The starting design is a 73-residue minibinder that lays its first helix across the target, 5-formyltetrahydrofolate cyclo-ligase from Erysipelothrix sp. All structures and binding effects here are inferred by computation, not observed.

Target: MDKLAIRKLMYERRENLKNRDVLDAVILEKAKNISAAHQTIALFYAFNHEVNTVPLISYLLEQGKTVACPVIKAGVMRFMKVESIQDFEMGHFNIMEPVSKIEIDPALFDLIWVPLLAFNNQCYRVGYGKGYYDRFLIQTKGLKVGLAYEVQFIDIAFEDEKDVACDFVVTEVRG

Starting binder: NEEEQEEEDEAIDRLDELYLKAMRAFVYGNKRGLRRYARQQRRALRRAMRRGFDVSEQRKDFRKVLSWVKKLQ

Computed backbone of the complex, before any changes:
């Protein structure tokens, strides 16, 4: 099964997922516990059917963490400091992007929450198709943790030489 | 200069956005959507190339889109 087929499967699984609010509560509690030991955190703003990270962004800011969210420009993903959940605008890729111009150096992140469409036993991911996270993750030594629903698991070796594995993945079942 | 760099960046962002829309149209079997995004991508790519912008990655992406158009014919 190739990555395009995996993407189609996972779009359908996420769209049909039931009890998402309950799953989000379990997942986000785990994410809060892991984040507690870290200070400078990269975290995506959820879109579509992703795990709803918006309350996590607010929570980490309230805890005094340095939080940065991605902006994509000219094929490059950068992480911009966020000070409030209200400081976002809609970007080109139908994602909410921080309005901040303050970029956090990738080397400063000690924890990166990584979005995905699918993950396997080796914690490799299928993303949305442009390899933004694979290129970003080689620039940092921080802990790389996938954030997903368990239905996004697939036991297939789909990764290639350019793919970067997460250290582990958090779902409502694992992590 | 900064103005030309911003125009190049916007062109690249538009091309990358169209590629991802085309990919989604392809995986859902949406023939009309795929053809529409491919036409928009071709036009935007020609404009960027006439301006001398570096869109070599986007040219490779467009070749993939054309192969998808053929597969859904």
């Amino acid at each position: 099964m190739d990555k395009l087929a995996i993407r189609k499967l996972m779009y359908e699984r996420r769209e049909n997922l039931k009890n998402r609010d309950v799953l989000d509560a379990v997942i986000l509690e785990k994410a809060k516990n892991i984040s507690a030991a870290h200070q400078t955190i990269a975290l995506f703003y959820a879109f579509n059917h992703e795990v709803n990270t918006v309350p996590l962004i607010s929570y980490l800011l309230e805890q005094g963490k340095t939080v940065a969210c991605p902006v994509i420009k000219a094929g490059v993903m950068r992480f911009m400091k966020v000070e409030s959940i209200q400081d976002f605008e809609m970007g080109h890729f139908n994602i909410m992007e921080p309005v901040s111009k303050i970029e956090i150096d990738p080397a400063l992140f000690d924890l990166i929450w990584v979005p995905l469409l699918a993950f396997n036993n080796q914690c490799y991911r299928v993303g949305y198709g442009k390899g933004y996270y694979d290129r970003f993750l080689i620039q940092t030594k921080g802990l790389k943790v996938g954030l997903a629903y368990e239905v996004q698991f697939i036991d297939i070796a789909f990764e290639d030489e350019k793919d970067v594995a997460c250290d582990f993945v958090v779902t409502e079942v694992r992590g | 200069n900064e103005e030309e760099q911003e125009e190049e960046d916007e062109a690249i962002d538009r091309l990358d956005e169209l590629y991802l829309k085309a990919m989604r149209a392809f995986v859902y079997g949406n023939k009309r959507g795929l053809r529409r995004y491919a036409r928009q991508q071709r036009r935007a790519l020609r404009r960027a190339m006439r301006r001398g912008f570096d869109v070599s990655e986007q040219r490779k992406d467009f070749r993939k889109v054309l192969s998808w158009v053929k597969k859904l014919q």

The early turns of that helix meet target Lys73, Ala74 and His92. Its middle lies against target Phe93, Gly129 and Lys130, and its far end reaches a target helix bearing Leu4, Arg7, Lys8 and Tyr11. From the binder's third helix, Asp61 pairs with target Lys130 and Trp68 touches target Leu4. Each mutant is made from the running best and compared with it.

## Leucine at 27

Does V27L help, hurt or leave predicted binding alone? It is about neutral.

Binder Val27 rests on target Lys8 and Tyr11, and the longer leucine also reaches Leu4. Elsewhere, binder Leu20, Met23 and Trp68 lose touch with target Gly129, Arg7 and Leu4, respectively. Gain and loss may cancel, and valine stays.

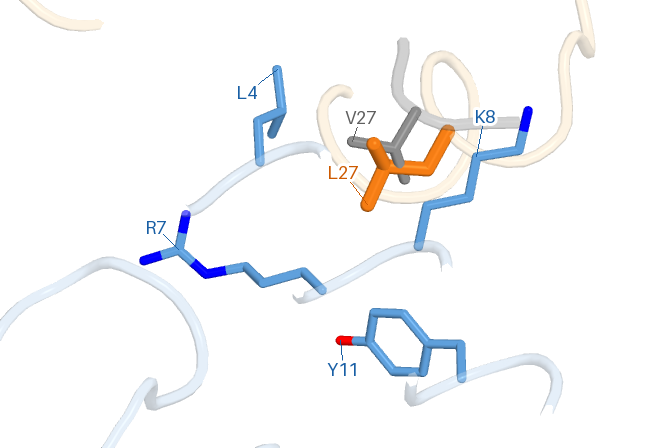
V27L beside target Leu4, Arg7, Lys8 and Tyr11, with the old side chain gray, the new one orange and target residues blue. These views use one predicted model apiece and draw its polar contacts as dashes; a bond that most other predictions lack is treated as absent in the text.

## Threonine at 13

With D13T, is modelled binding tighter, looser or the same? Tighter.

Binder Asp13 forms a salt bridge with target Lys73. Threonine gives that up, but keeps the hydrogen bond to the Ala74 backbone and packs against Phe93 as well as His92. Binder Glu10 also loses its bridge to Lys73, while binder Glu17 gains hydrogen bonds to His92 and the Phe93 backbone. A compact residue with both a hydroxyl and a methyl seems to suit this partly aromatic spot. D13T is carried forward.

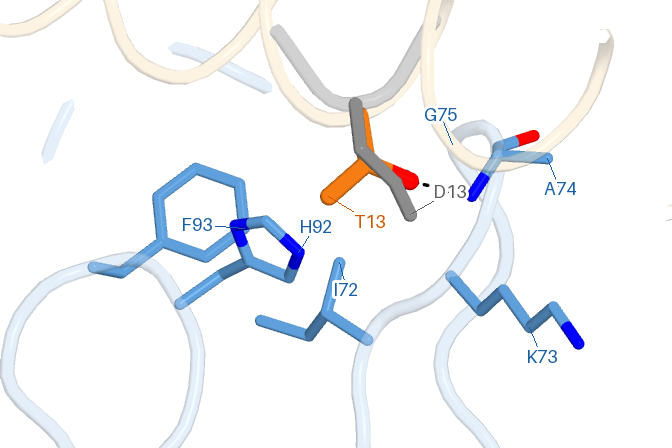
D13T among target Lys73, Ala74, His92 and Phe93.

## Phenylalanine at 28

Would Y28F be expected to raise or lower binding? Raise it, most likely.

Both rings lie against target Tyr11. Binder Tyr28 hydrogen-bonds to target Glu15 in the starting design, but no longer in the running best, so its hydroxyl may be dispensable. The only contact change is that binder Val27 leaves Tyr11, which does not explain the gain. Y28F is kept.

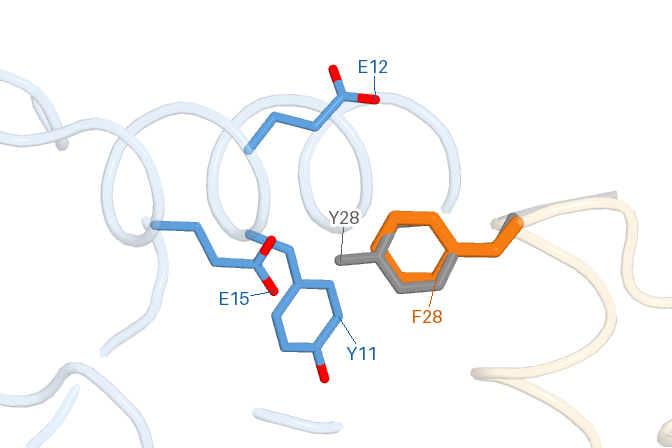
Y28F near target Tyr11, Glu12 and Glu15.

## Positions 24, 28 and 58

How does R24K+F28M+Q58N rate in the prediction: helpful, harmful or neutral? Helpful.

Binder Lys24 leans on target Tyr11, as the arginine does. Flexible Met28 keeps Tyr11 and adds target Lys8, while position 58, in the third helix, has no lasting target contact either way. Binder Val27 regains Tyr11, and binder Glu10 settles against target His92. Broader packing may be the reason, though no single mutation can take the credit. All three join the running best.

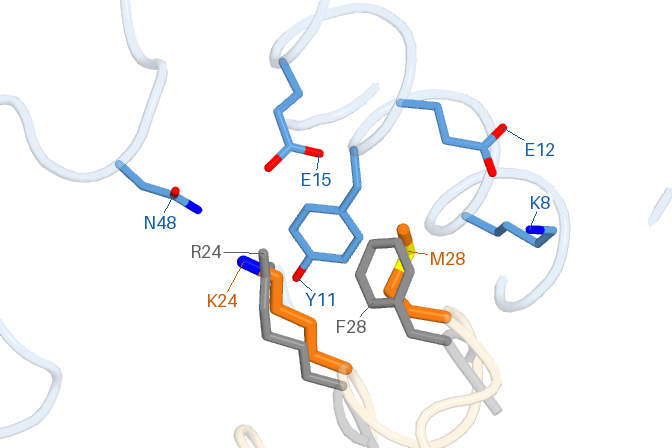
F28M and R24K near target Lys8, Tyr11 and Glu15.

## Serine at 16

What is the computed verdict on D16S: tighter, looser or unchanged? Much looser.

Binder Asp16 packs against target Phe93 and Lys130 and forms a salt bridge with the lysine. Short, uncharged serine keeps only Phe93. With nothing else changing, the lost hold on Lys130 is the likely cause. Aspartate stays.

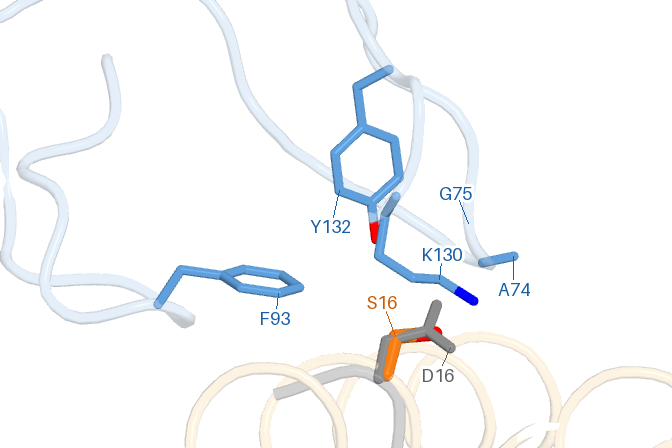
D16S beside target Phe93, Lys130 and Tyr132.

## Phenylalanine at 27

Should we expect V27F to raise or lower binding? Lower it, most likely, and by a lot.

Binder Val27 now touches target Leu4, Lys8 and Tyr11, and phenylalanine adds Arg7. However, binder Met28 loses target Lys8 and binder Glu10 no longer packs on target His92. Since leucine is tolerated here, the rigid ring may simply be too bulky to let the helix sit well. Valine remains.

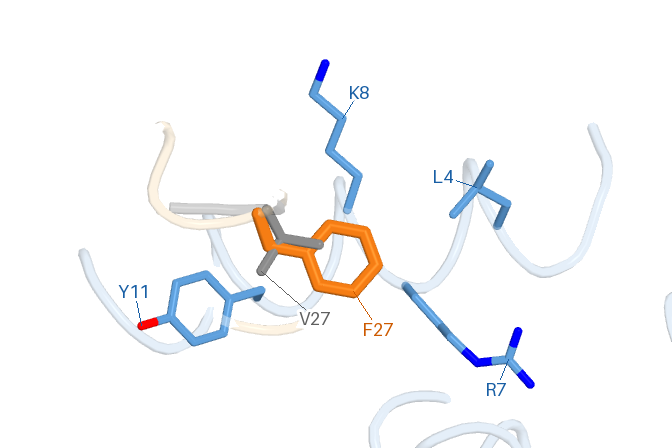
V27F near target Leu4, Arg7, Lys8 and Tyr11, with the old binder laid onto the new pose.

## Positions 10, 20 and 51

Is E10R+L20F+R51E predicted to help, hurt or do neither? It hurts badly.

Binder Glu10 hydrogen-bonds to target His92, whereas arginine finds no steady partner. Phe20 keeps target Phe93 but trades leucine's contacts with Gly129 and Lys130 for Tyr128. Position 51, in the second helix, stays off the interface. Binder Met23 also loses target Gly129, and Met28 loses target Lys8. Either interface mutation could be responsible, and the mutant is dropped.

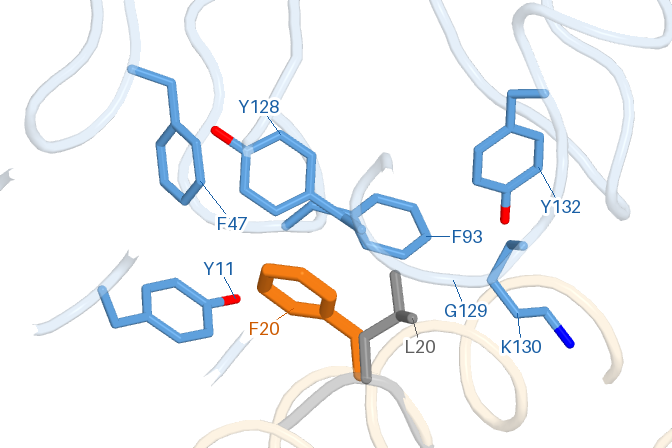
L20F among target Phe93, Tyr128, Gly129 and Lys130.

## Positions 14, 23 and 27

Does R14L+M23T+V27Q make modelled binding tighter, looser or no different? Far looser.

This mutant cannot be placed on the target with confidence, so its contacts are unknown. In the running best, binder Arg14 only grazes target His92, but Met23 and Val27 supply nonpolar packing around target Leu4. Making both polar may undo that patch, though the effects cannot be separated. None is kept.

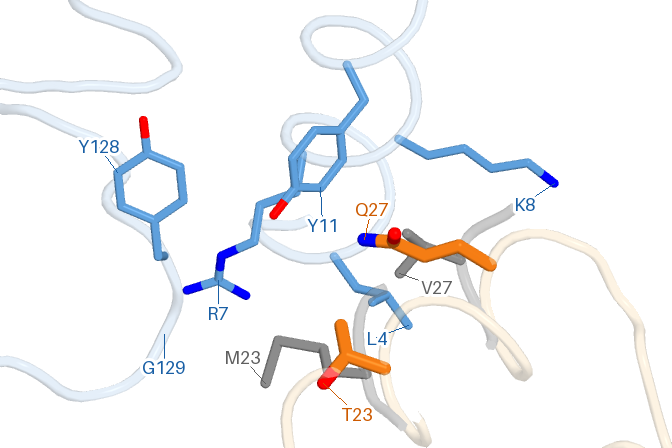
V27Q and M23T near target Leu4, Arg7, Lys8 and Tyr11.

## Lysine at 51

Would R51K be expected to raise or lower binding? Neither; it likely changes little.

This swap in the binder's second helix preserves the positive charge, and neither side chain has a steady contact with the target. Arginine stays.

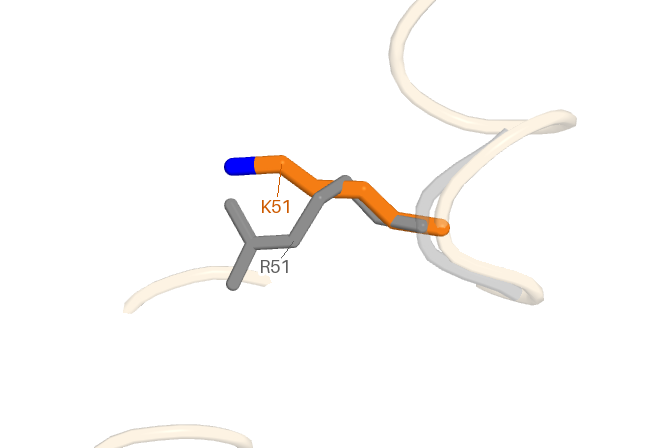
R51K, with no target residue close enough to draw.

## Positions 14, 17 and 24

In the prediction, does R14I+E17Y+K24F help, hurt or make no difference? It hurts greatly.

Binder Tyr17 gives up glutamate's hydrogen bonds to target His92 and the Phe93 backbone, bonding to Glu97 and packing on Phe93 and Ile95 instead. Ile14 merely brushes Phe93, and Phe24 adds target Tyr128 to Tyr11. Binder Asp16 gains hydrogen bonds to target Tyr132 and the Gly75 backbone, but binder Glu10 and Thr13 lose their packing on His92, and Thr13 leaves Phe93 too. The new contacts apparently cannot replace the network around His92, so the mutant is set aside.

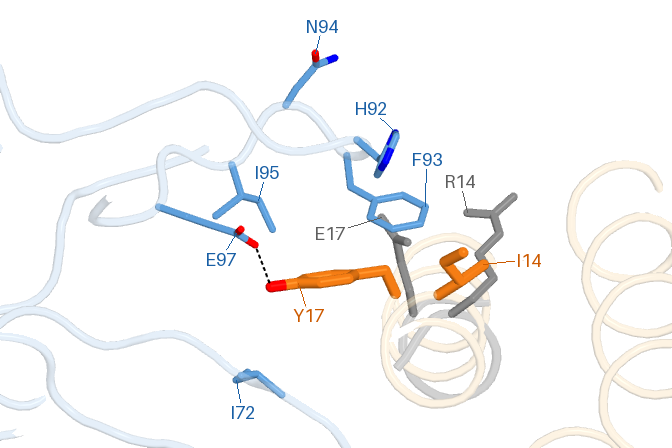
E17Y and R14I near target His92, Phe93, Ile95 and Glu97.

## Glutamate at 64

Is computed binding tighter, looser or the same with K64E? About the same.

The charge reverses on the binder's third helix, but neither residue engages the target steadily, which probably explains the indifference. Lysine is retained.

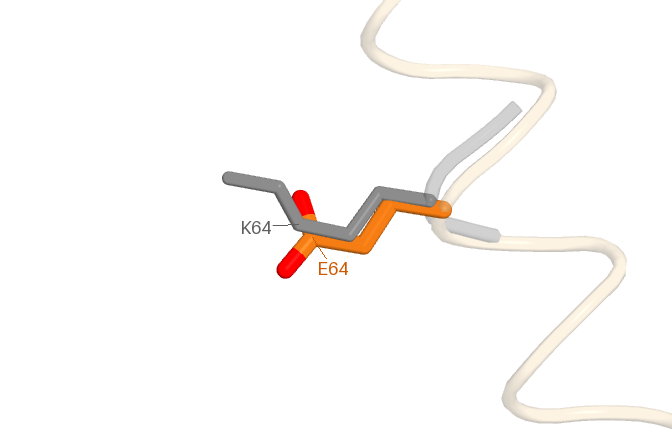
K64E, with no target residue near enough to show.

## Leucine at 13

Is T13L likely to raise or lower predicted binding? Lower it, and sharply.

Leucine keeps target His92 and Phe93 and adds Ile72, but loses the hydrogen bond to the Ala74 backbone that both aspartate and threonine make. Binder Asp16 gains a bond to target Tyr132, while binder Asp9, Met23 and Met28 lose target Lys73, Gly129 and Lys8, respectively. The position seems to need a small hydrogen-bonding side chain, and threonine stays.

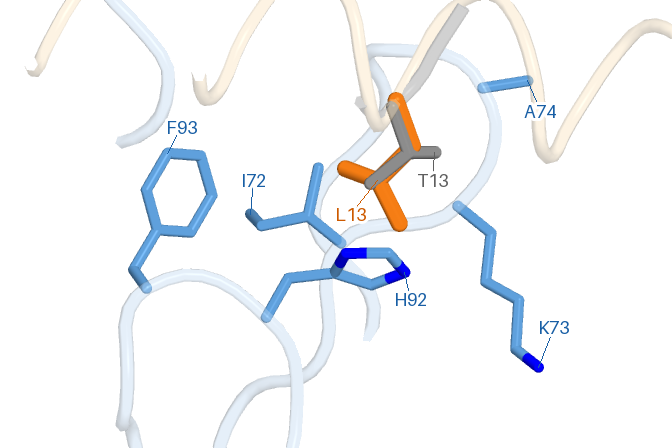
T13L among target Ile72, Ala74, His92 and Phe93.

## Arginine at 60

How does K60R rate for predicted binding: helpful, harmful or neutral? Roughly neutral.

Neither residue at this third-helix position holds on to the target. Nearby, binder Glu57 gains a salt bridge with target Lys130, while binder Met28 loses target Lys8. The running best is unchanged.

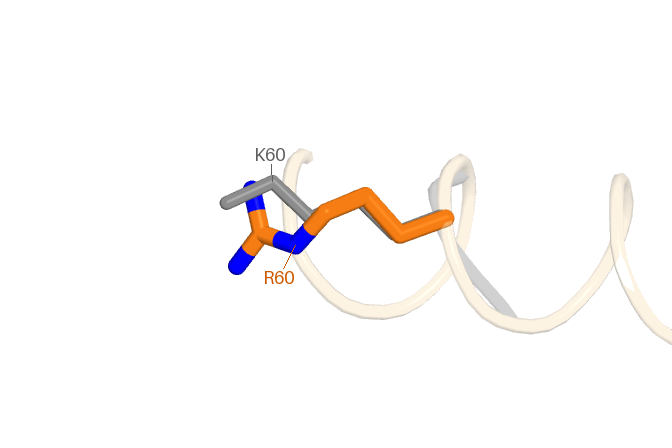
K60R, with no target residue within drawing range.

## Phenylalanine at 23

What is the modelled verdict on M23F: tighter, looser or the same? Looser.

The ring touches the same target residues as binder Met23: Leu4, Arg7 and Gly129. Binder Val27 shifts from Leu4 to Arg7. These contacts explain little, though flexible methionine may fit the space more easily. It is retained.

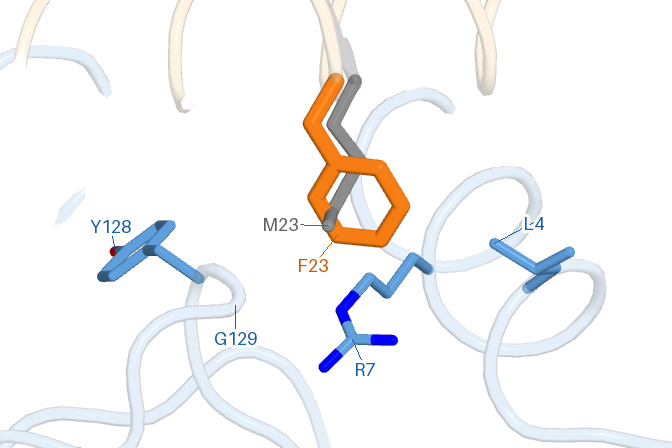
M23F beside target Leu4, Arg7 and Gly129.

## Positions 12, 19 and 24

Would I12L+Y19A+K24R be expected to raise or lower binding? Lower it considerably, most likely.

Binder Leu12 touches target Ala74 just as isoleucine does. Arg24 keeps target Tyr11 and adds a salt bridge to Glu15, and binder Asp16 gains a hydrogen bond to target Tyr132. But Ala19 loses tyrosine's packing against target Lys130, and binder Met23 leaves Gly129. Removing the ring is a plausible cause, though it is not tested alone. The mutant is not kept.

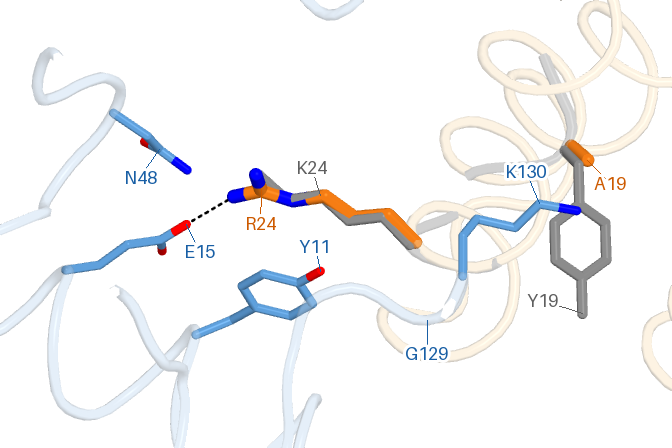
K24R and Y19A near target Tyr11, Glu15 and Lys130.

## What the target asks of a binder

The best design overall carries D13T+R24K+Y28M+Q58N. It is predicted to bind far better than the start, with a confidently modelled interface.

Final binder: NEEEQEEEDEAITRLDELYLKAMKAFVMGNKRGLRRYARQQRRALRRAMRRGFDVSENRKDFRKVLSWVKKLQ

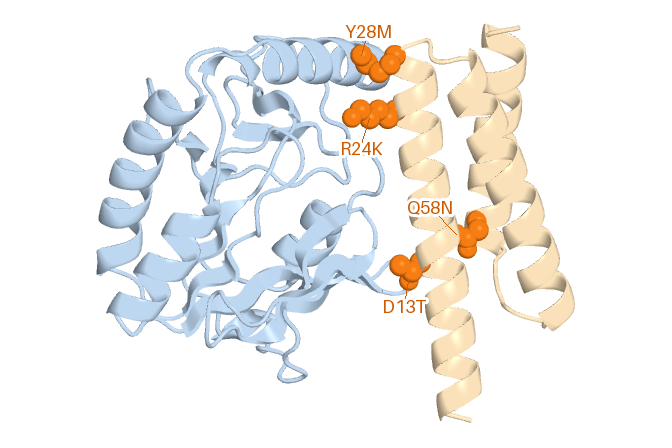
The final complex, with the target pale blue, the binder pale orange and side chains that differ from the start as orange spheres.

The predictions favor a helix that holds three neighbouring patches. Around target Ala74, His92 and Phe93, they favor a small hydrogen-bonding residue at binder position 13, with threonine the best tried. Glutamates at 10 and 17 bond to His92, though they are only ever replaced alongside other mutations.

At target Lys130, the clearest preference is for the negative charge of binder Asp16. Binder Asp61 also pairs with this lysine, and Tyr19 and Leu20 pack against it.

Along the target helix from Leu4 to Tyr11, the predictions favor nonpolar side chains of moderate size: methionine at binder position 23 and valine or leucine at 27. Met28 and Lys24 complete this patch, though they arrive together.

The predictions argue against phenylalanine at 23 or 27, leucine at 13, serine at 16 and, less certainly, making 23 and 27 polar together. Single swaps at 51, 60 and 64, off the interface, offer little, and an added contact seldom seems to pay when it displaces existing ones.